# Fitting a minibinder to a Plasmodiophora brassicae macro domain

An exposed β-strand edge poses a double chemical problem: its backbone needs hydrogen-bond partners, while the nonpolar side chains around it need cover from water. Here that edge belongs to a macro domain-containing protein from Plasmodiophora brassicae, and the partner is a 63-residue minibinder. All structures and binding outcomes below are computed, not measured.

Target sequence: MVDPKCKLRPRRGAGGACDRGWKMEVEAVVNAANRSLRRSRGLCEAIFQGAGVSDMEKALKPLAPCPLGGVRLTPGFKLPAKYVIHAVAPTNGGEPSEHETKALLNCYWNTLELCKEEGIKQVAFPCLGTGIVGFPHRQATSIALMTVRDWMYTDNNETFMDKVIFTAIRRTDIALYQELLPLFFRN

Starting binder: MSDFEEFFLSLLSELSEDDIDEPLFIFPLPNPKLVESIDKGNIKVQKYENPKGRIFYAYIIKF

The binder's third strand pairs with target residues Val164 to Ala168, and a long binder loop lies alongside. Each step makes substitutions in the baseline, the best design so far.

## The helix and the paired strand

Step 1 changes Phe7 to Glu, Pro23 to Ile, Tyr48 to Phe and Tyr59 to Phe. From what the model says, these likely leave binding about the same. The pose shifts, and Glu7 gives up contact with target Ala46, Ile47, Gly50 and Leu79, while Ile23 settles against target Gly42, Leu43 and Ala46. Phe48 moves from target Met24 to Trp22. Phe59, lacking a hydroxyl, loses the hydrogen bond to target Ile174 but keeps its backbone pairing. Gains and losses may cancel, and the baseline stands.

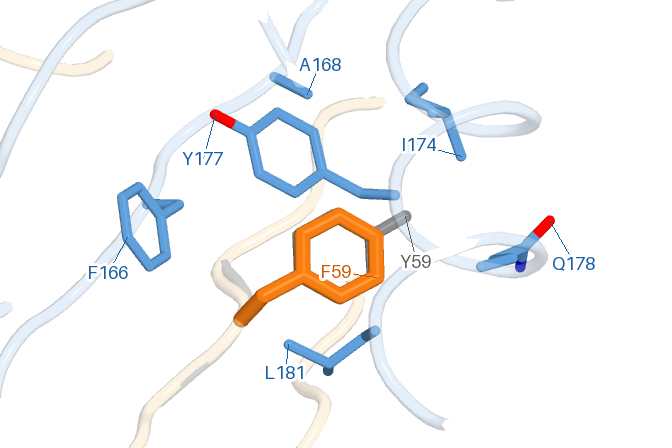
Tyr59 to Phe near target Phe166, Ile174 and Tyr177, with the old side chain gray, the new one orange and target residues blue. Throughout, dashed lines are the polar contacts of just the one model drawn; some don't hold up in repeat predictions, and the text doesn't count them.

Step 2, with Phe7 to Ile, Glu17 to Gln, Leu34 to Phe and Tyr48 to Leu, seems to diminish predicted affinity. No reliable pose emerges, and the set is dropped. Leu34 and Tyr48 originally touch target Trp22 and Met24, so reshaping them may spoil that fit. Losing the Phe7 ring is a weaker explanation, given step 1.

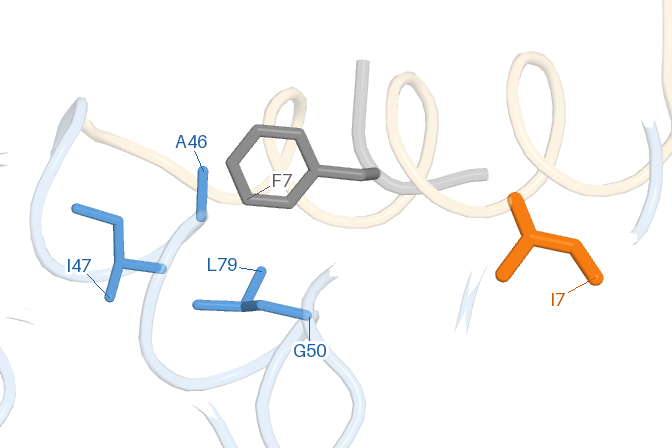
Phe7 to Ile, laid onto the earlier pose beside target Ala46, Ile47 and Leu79.

If we introduce Phe56 to Tyr and Tyr59 to Asn in step 3, we expect looser binding. In the baseline, which stays, Phe56 rests on target Ile169, and Tyr59 on target Phe166, Tyr177, Gln178 and Leu181. Both substitutions add polarity, but the model cannot place the variant with confidence, and neither can be blamed individually.

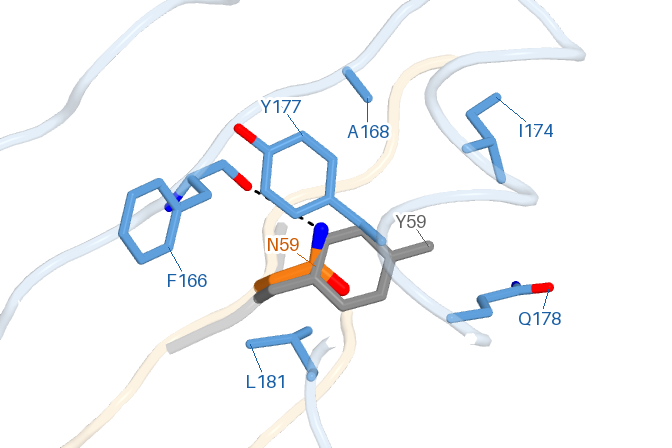
Tyr59 to Asn near target Phe166, Tyr177 and Leu181.

Here is the call for step 4, Asp3 to Ser and Gln46 to Arg: predicted binding is flat. Position 3 makes no lasting contact either way, and Arg46 loses only a glancing touch on target Trp22. The pose shifts, but charge at these peripheral sites appears to matter little. Neither substitution is kept.

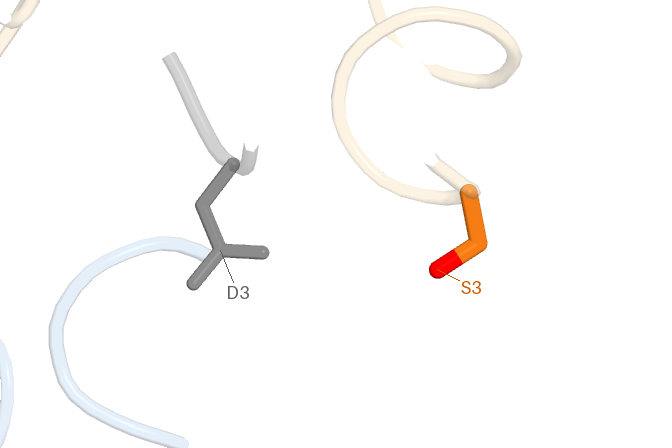
Asp3 to Ser, with the old binder laid onto the new pose and no target residue near enough to draw.

Introduced in step 5, Leu11 to Glu, Asp18 to Glu, Arg54 to Gln and Ile61 to Ser are a predicted setback. They give no dependable pose and are discarded. Ile61 normally covers target Phe166, Leu181 and Phe185, which a small polar serine would do poorly. That is one plausible cost; shortening Arg54, which lies on target Ile169, is another.

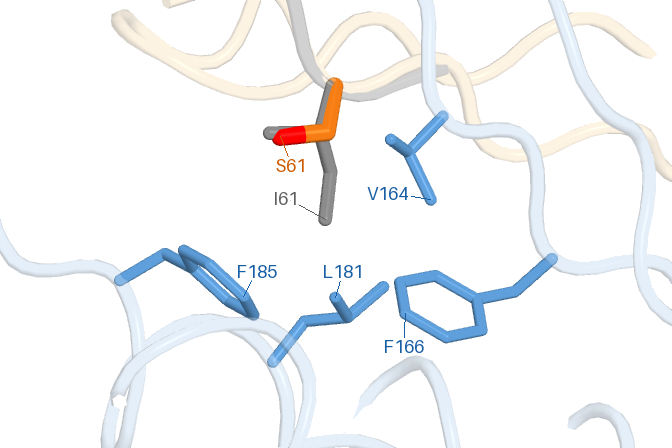
Ile61 to Ser beside target Val164, Phe166, Leu181 and Phe185.

In step 6, the binder bearing Glu22 to Leu, Gln46 to Leu, Ile60 to Leu and Phe63 to Arg is predicted to engage less tightly than the baseline. Its pose is unresolved, and it is set aside. The terminal Phe63 ordinarily nestles among target Trp151, Met152, Met161 and Val164. A charged arginine probably suits that pocket badly, though the other substitutions may contribute.

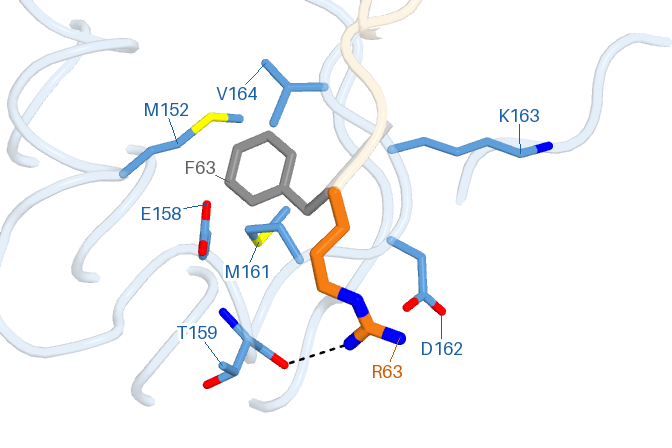
Phe63 to Arg near target Met152, Glu158, Met161 and Val164.

## The long loop and its surroundings

Step 7 changes Leu24 to Gln and Phe25 to Pro. From what the model says, the pair likely enhances binding greatly, and it becomes the baseline. Both original residues lean on target Ile169. Pro25 keeps that contact, while Gln24 reaches target Cys127 and hydrogen-bonds to its backbone, which a leucine side chain cannot do. Proline may also stiffen the loop. The pose shifts, bringing binder Phe8 onto target Gln178 and binder Leu15 onto target Arg171 and Ile174, while Tyr59 loses its side-chain hydrogen bond.

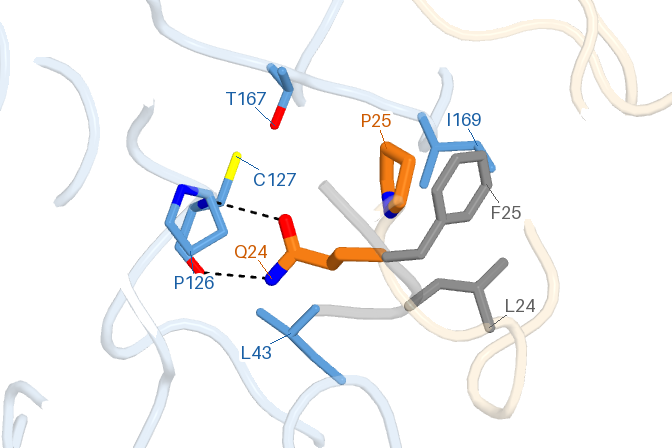
Leu24 to Gln and Phe25 to Pro near target Pro126, Cys127 and Ile169.

Step 8, with Glu5 to His, Asp18 to Asn, Glu22 to Arg and Lys62 to Ala, seems to diminish predicted affinity sharply. In the baseline, Asp18 lies against target Arg170 and Arg171, hydrogen-bonding to the latter's backbone, and Glu22 touches target Ile169. The variant binds in a different pose, with both positions disengaged. Removing negative charge beside two arginines is a plausible cause, and the set is rejected.

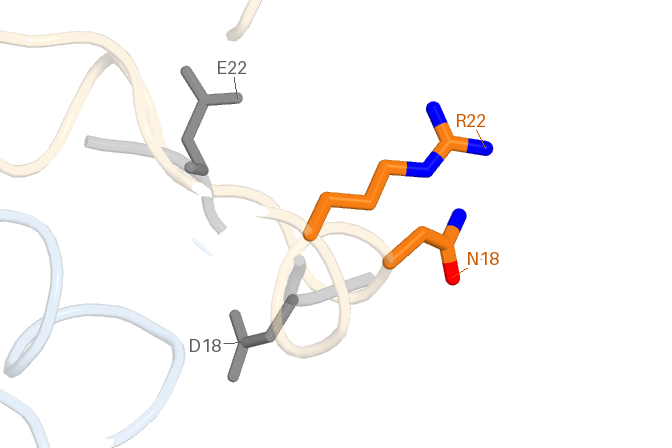
Asp18 to Asn and Glu22 to Arg, with the old binder laid onto the new pose and no target residue near enough to draw.

If we introduce Leu15 to Val, Glu22 to Gln, Phe27 to Leu and Pro28 to Val in step 9, we expect much looser binding. Val15 stays on target Arg171 and Ile174, but Leu27 leaves target Ile165 and Thr167 for Val29 and Leu43, and Val28 moves onto target Ala46, Ile47 and Leu79. Gln22 and the unchanged Asp18 both let go. The new nonpolar contacts apparently cannot repay this rearrangement, so the baseline holds.

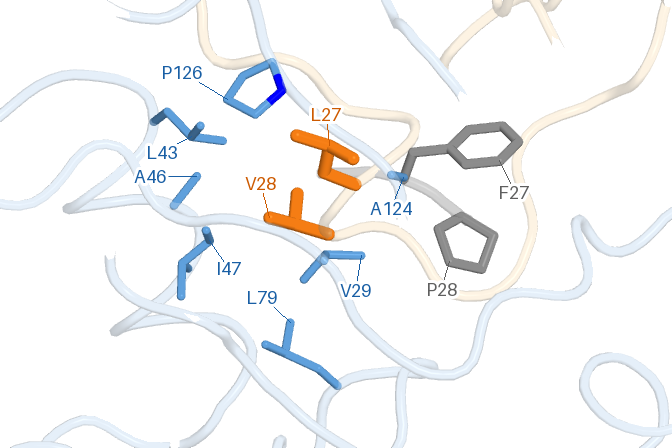
Phe27 to Leu and Pro28 to Val among target Val29, Leu43, Ile47 and Leu79.

Here is the call for step 10, Glu36 to Val and Asn50 to Arg: predicted binding is far down, and neither is kept. Local contacts do not explain it, since position 36 stays clear of the target and position 50 only grazes target Ile169. The pose shifts and Asp18 again loses target Arg170 and Arg171, suggesting an indirect effect.

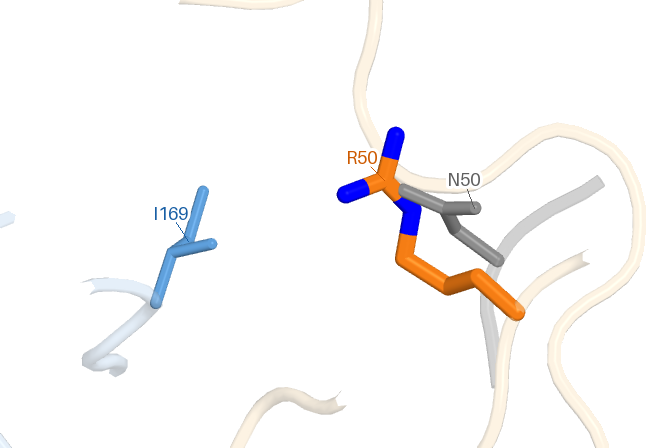
Asn50 to Arg beside target Ile169.

## Where loop and strand share the interface

Introduced in step 11, Pro23 to Val, Ile55 to Leu, Tyr59 to Leu and Ile61 to Gln are a major predicted setback. No trustworthy pose results, and the baseline stays. As in step 5, a polar residue replaces Ile61 over target Phe166 and Phe185, which strengthens the suspicion that this patch needs a hydrophobic partner.

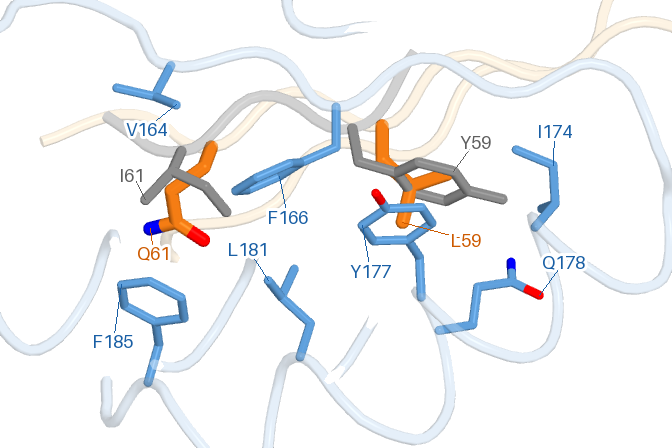
Tyr59 to Leu and Ile61 to Gln near target Phe166, Tyr177, Leu181 and Phe185.

In step 12, the binder bearing Leu9 to Lys and Pro23 to Val is predicted to engage less tightly than the baseline, and is dropped. Position 9 remains off the interface, and Val23 touches target Gly42 just as proline does. Binder Ile26 trades target Leu79 for Leu43, but the contacts offer no clear cause.

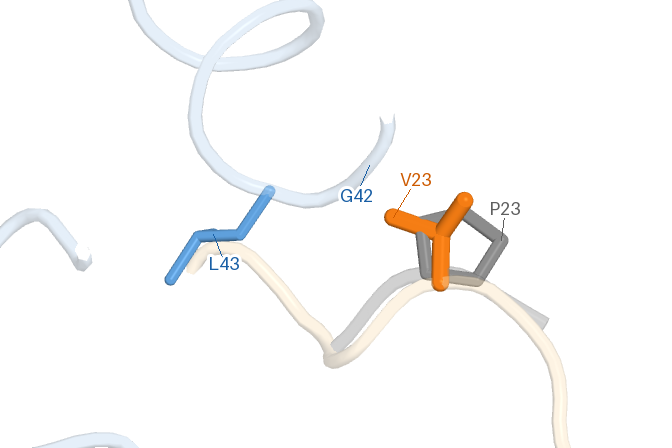
Pro23 to Val beside target Gly42 and Leu43.

Step 13 changes Ser16 to Pro, Asp19 to Asn, Asp39 to Thr and Tyr59 to Asn. From what the model says, these likely enhance binding, and all four enter the baseline. Asn59 keeps the strand pairing and contacts with target Phe166, Tyr177 and Leu181, and adds a hydrogen bond to the Phe166 backbone, a job suited to a short amide. Pro16 and Asn19 only brush the target arginines, and Thr39 makes no steady contact. Elsewhere, binder Leu12, Pro30 and Ile43 gain nonpolar contacts. Asn59 also appears in the unfavorable step 3, so its value may depend on context, and it cannot take sole credit.

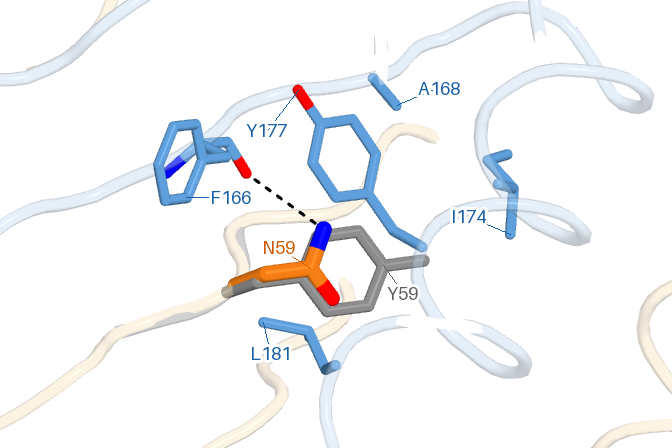
Tyr59 to Asn near target Phe166, Ala168, Tyr177 and Leu181.

Step 14, with Asp18 to Ala, Glu22 to Gln, Ile60 to Ala and Lys62 to Ala, seems to diminish predicted affinity severely. The pose becomes uncertain, and the set is discarded. Alanine cannot reproduce the Asp18 side chain's hydrogen bonding near target Arg171 and Thr172, the Lys62 salt bridge to target Asp162, or Ile60's cover of target Met24 and Ile165. These losses may add up.

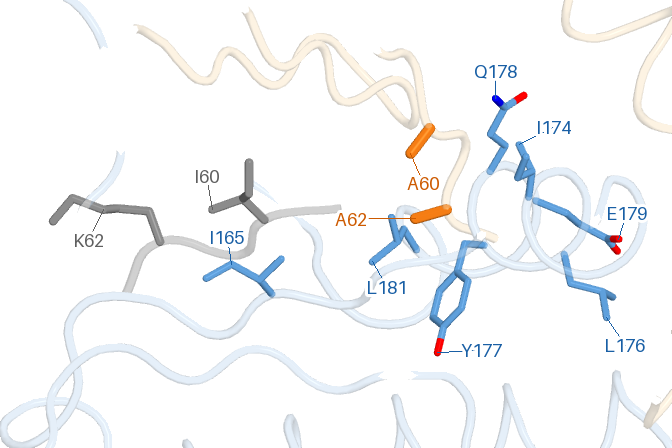
Ile60 to Ala and Lys62 to Ala, laid onto the earlier pose, with target Ile165, Tyr177 and Leu181 drawn.

If we introduce Gln24 to Arg, Tyr48 to Met, Ile55 to Val and Tyr57 to Pro in step 15, we expect far looser binding. No convincing pose forms, and none is kept. Tyr57 pairs its backbone with target Ala168, and proline, lacking an amide hydrogen, probably disrupts that strand. The longer Arg24 may also miss the bond to target Cys127.

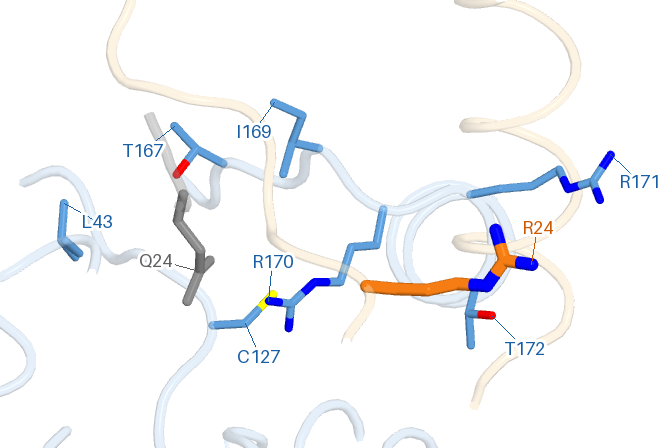
Gln24 to Arg, laid onto the earlier pose near target Cys127, Ile169 and Arg170.

Here is the call for step 16, Ile26 to Glu, Pro28 to Ile, Pro32 to Ser and Leu34 to Phe: predicted binding is steeply down. The variant cannot be placed reliably, and the baseline stays. Ile26 sits among target Val29, Ala46, Ile47 and Leu79, where burying a carboxylate should be costly. Removing two prolines may also loosen the loop.

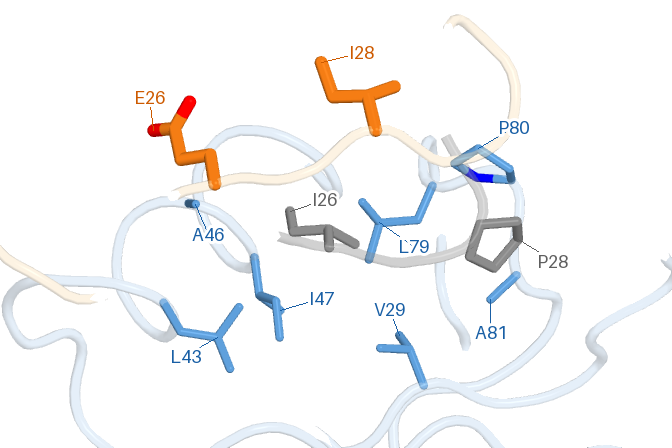
Ile26 to Glu and Pro28 to Ile, laid onto the earlier pose near target Val29, Ile47 and Leu79.

## What the target asks of a binder

The best design comes from step 13 and also carries the step 7 pair. Its interface is modelled with confidence, and it is predicted to bind far better than the start.

Final binder: MSDFEEFFLSLLSELPEDNIDEPQPIFPLPNPKLVESITKGNIKVQKYENPKGRIFYANIIKF

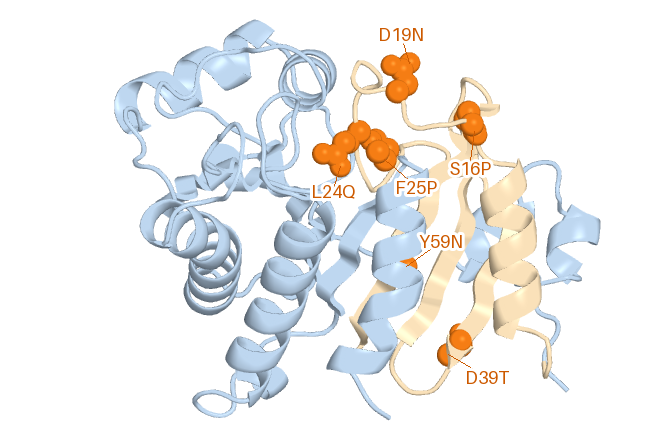
The final complex, with the target pale blue, the binder pale orange and side chains that differ from the start as orange spheres.

The predictions favor unbroken backbone pairing from binder positions 57, 59, 61 and 63 to target Ala168, Phe166, Val164 and Asp162. They favor hydrophobic side chains at binder Ile60 and Ile61, and an aromatic Phe63 in the pocket by target Trp151. Position 59 can accommodate a ring or a small amide, depending on context.

In the binder's loop, they favor Gln24 with Pro25, reaching the target's Cys127 backbone and covering its Ile169. Nonpolar Ile26 and Phe27 suit the surface around target Val29, Ile47 and Ile165, while acidic Asp18 and Glu22 suit the stretch around target Arg170 and Arg171.

Because substitutions come in groups, the cautions are inferences: avoid proline in the paired strand, polar or charged residues at binder positions 26, 61 and 63, and changes, even distant ones, that pull Asp18 off the target.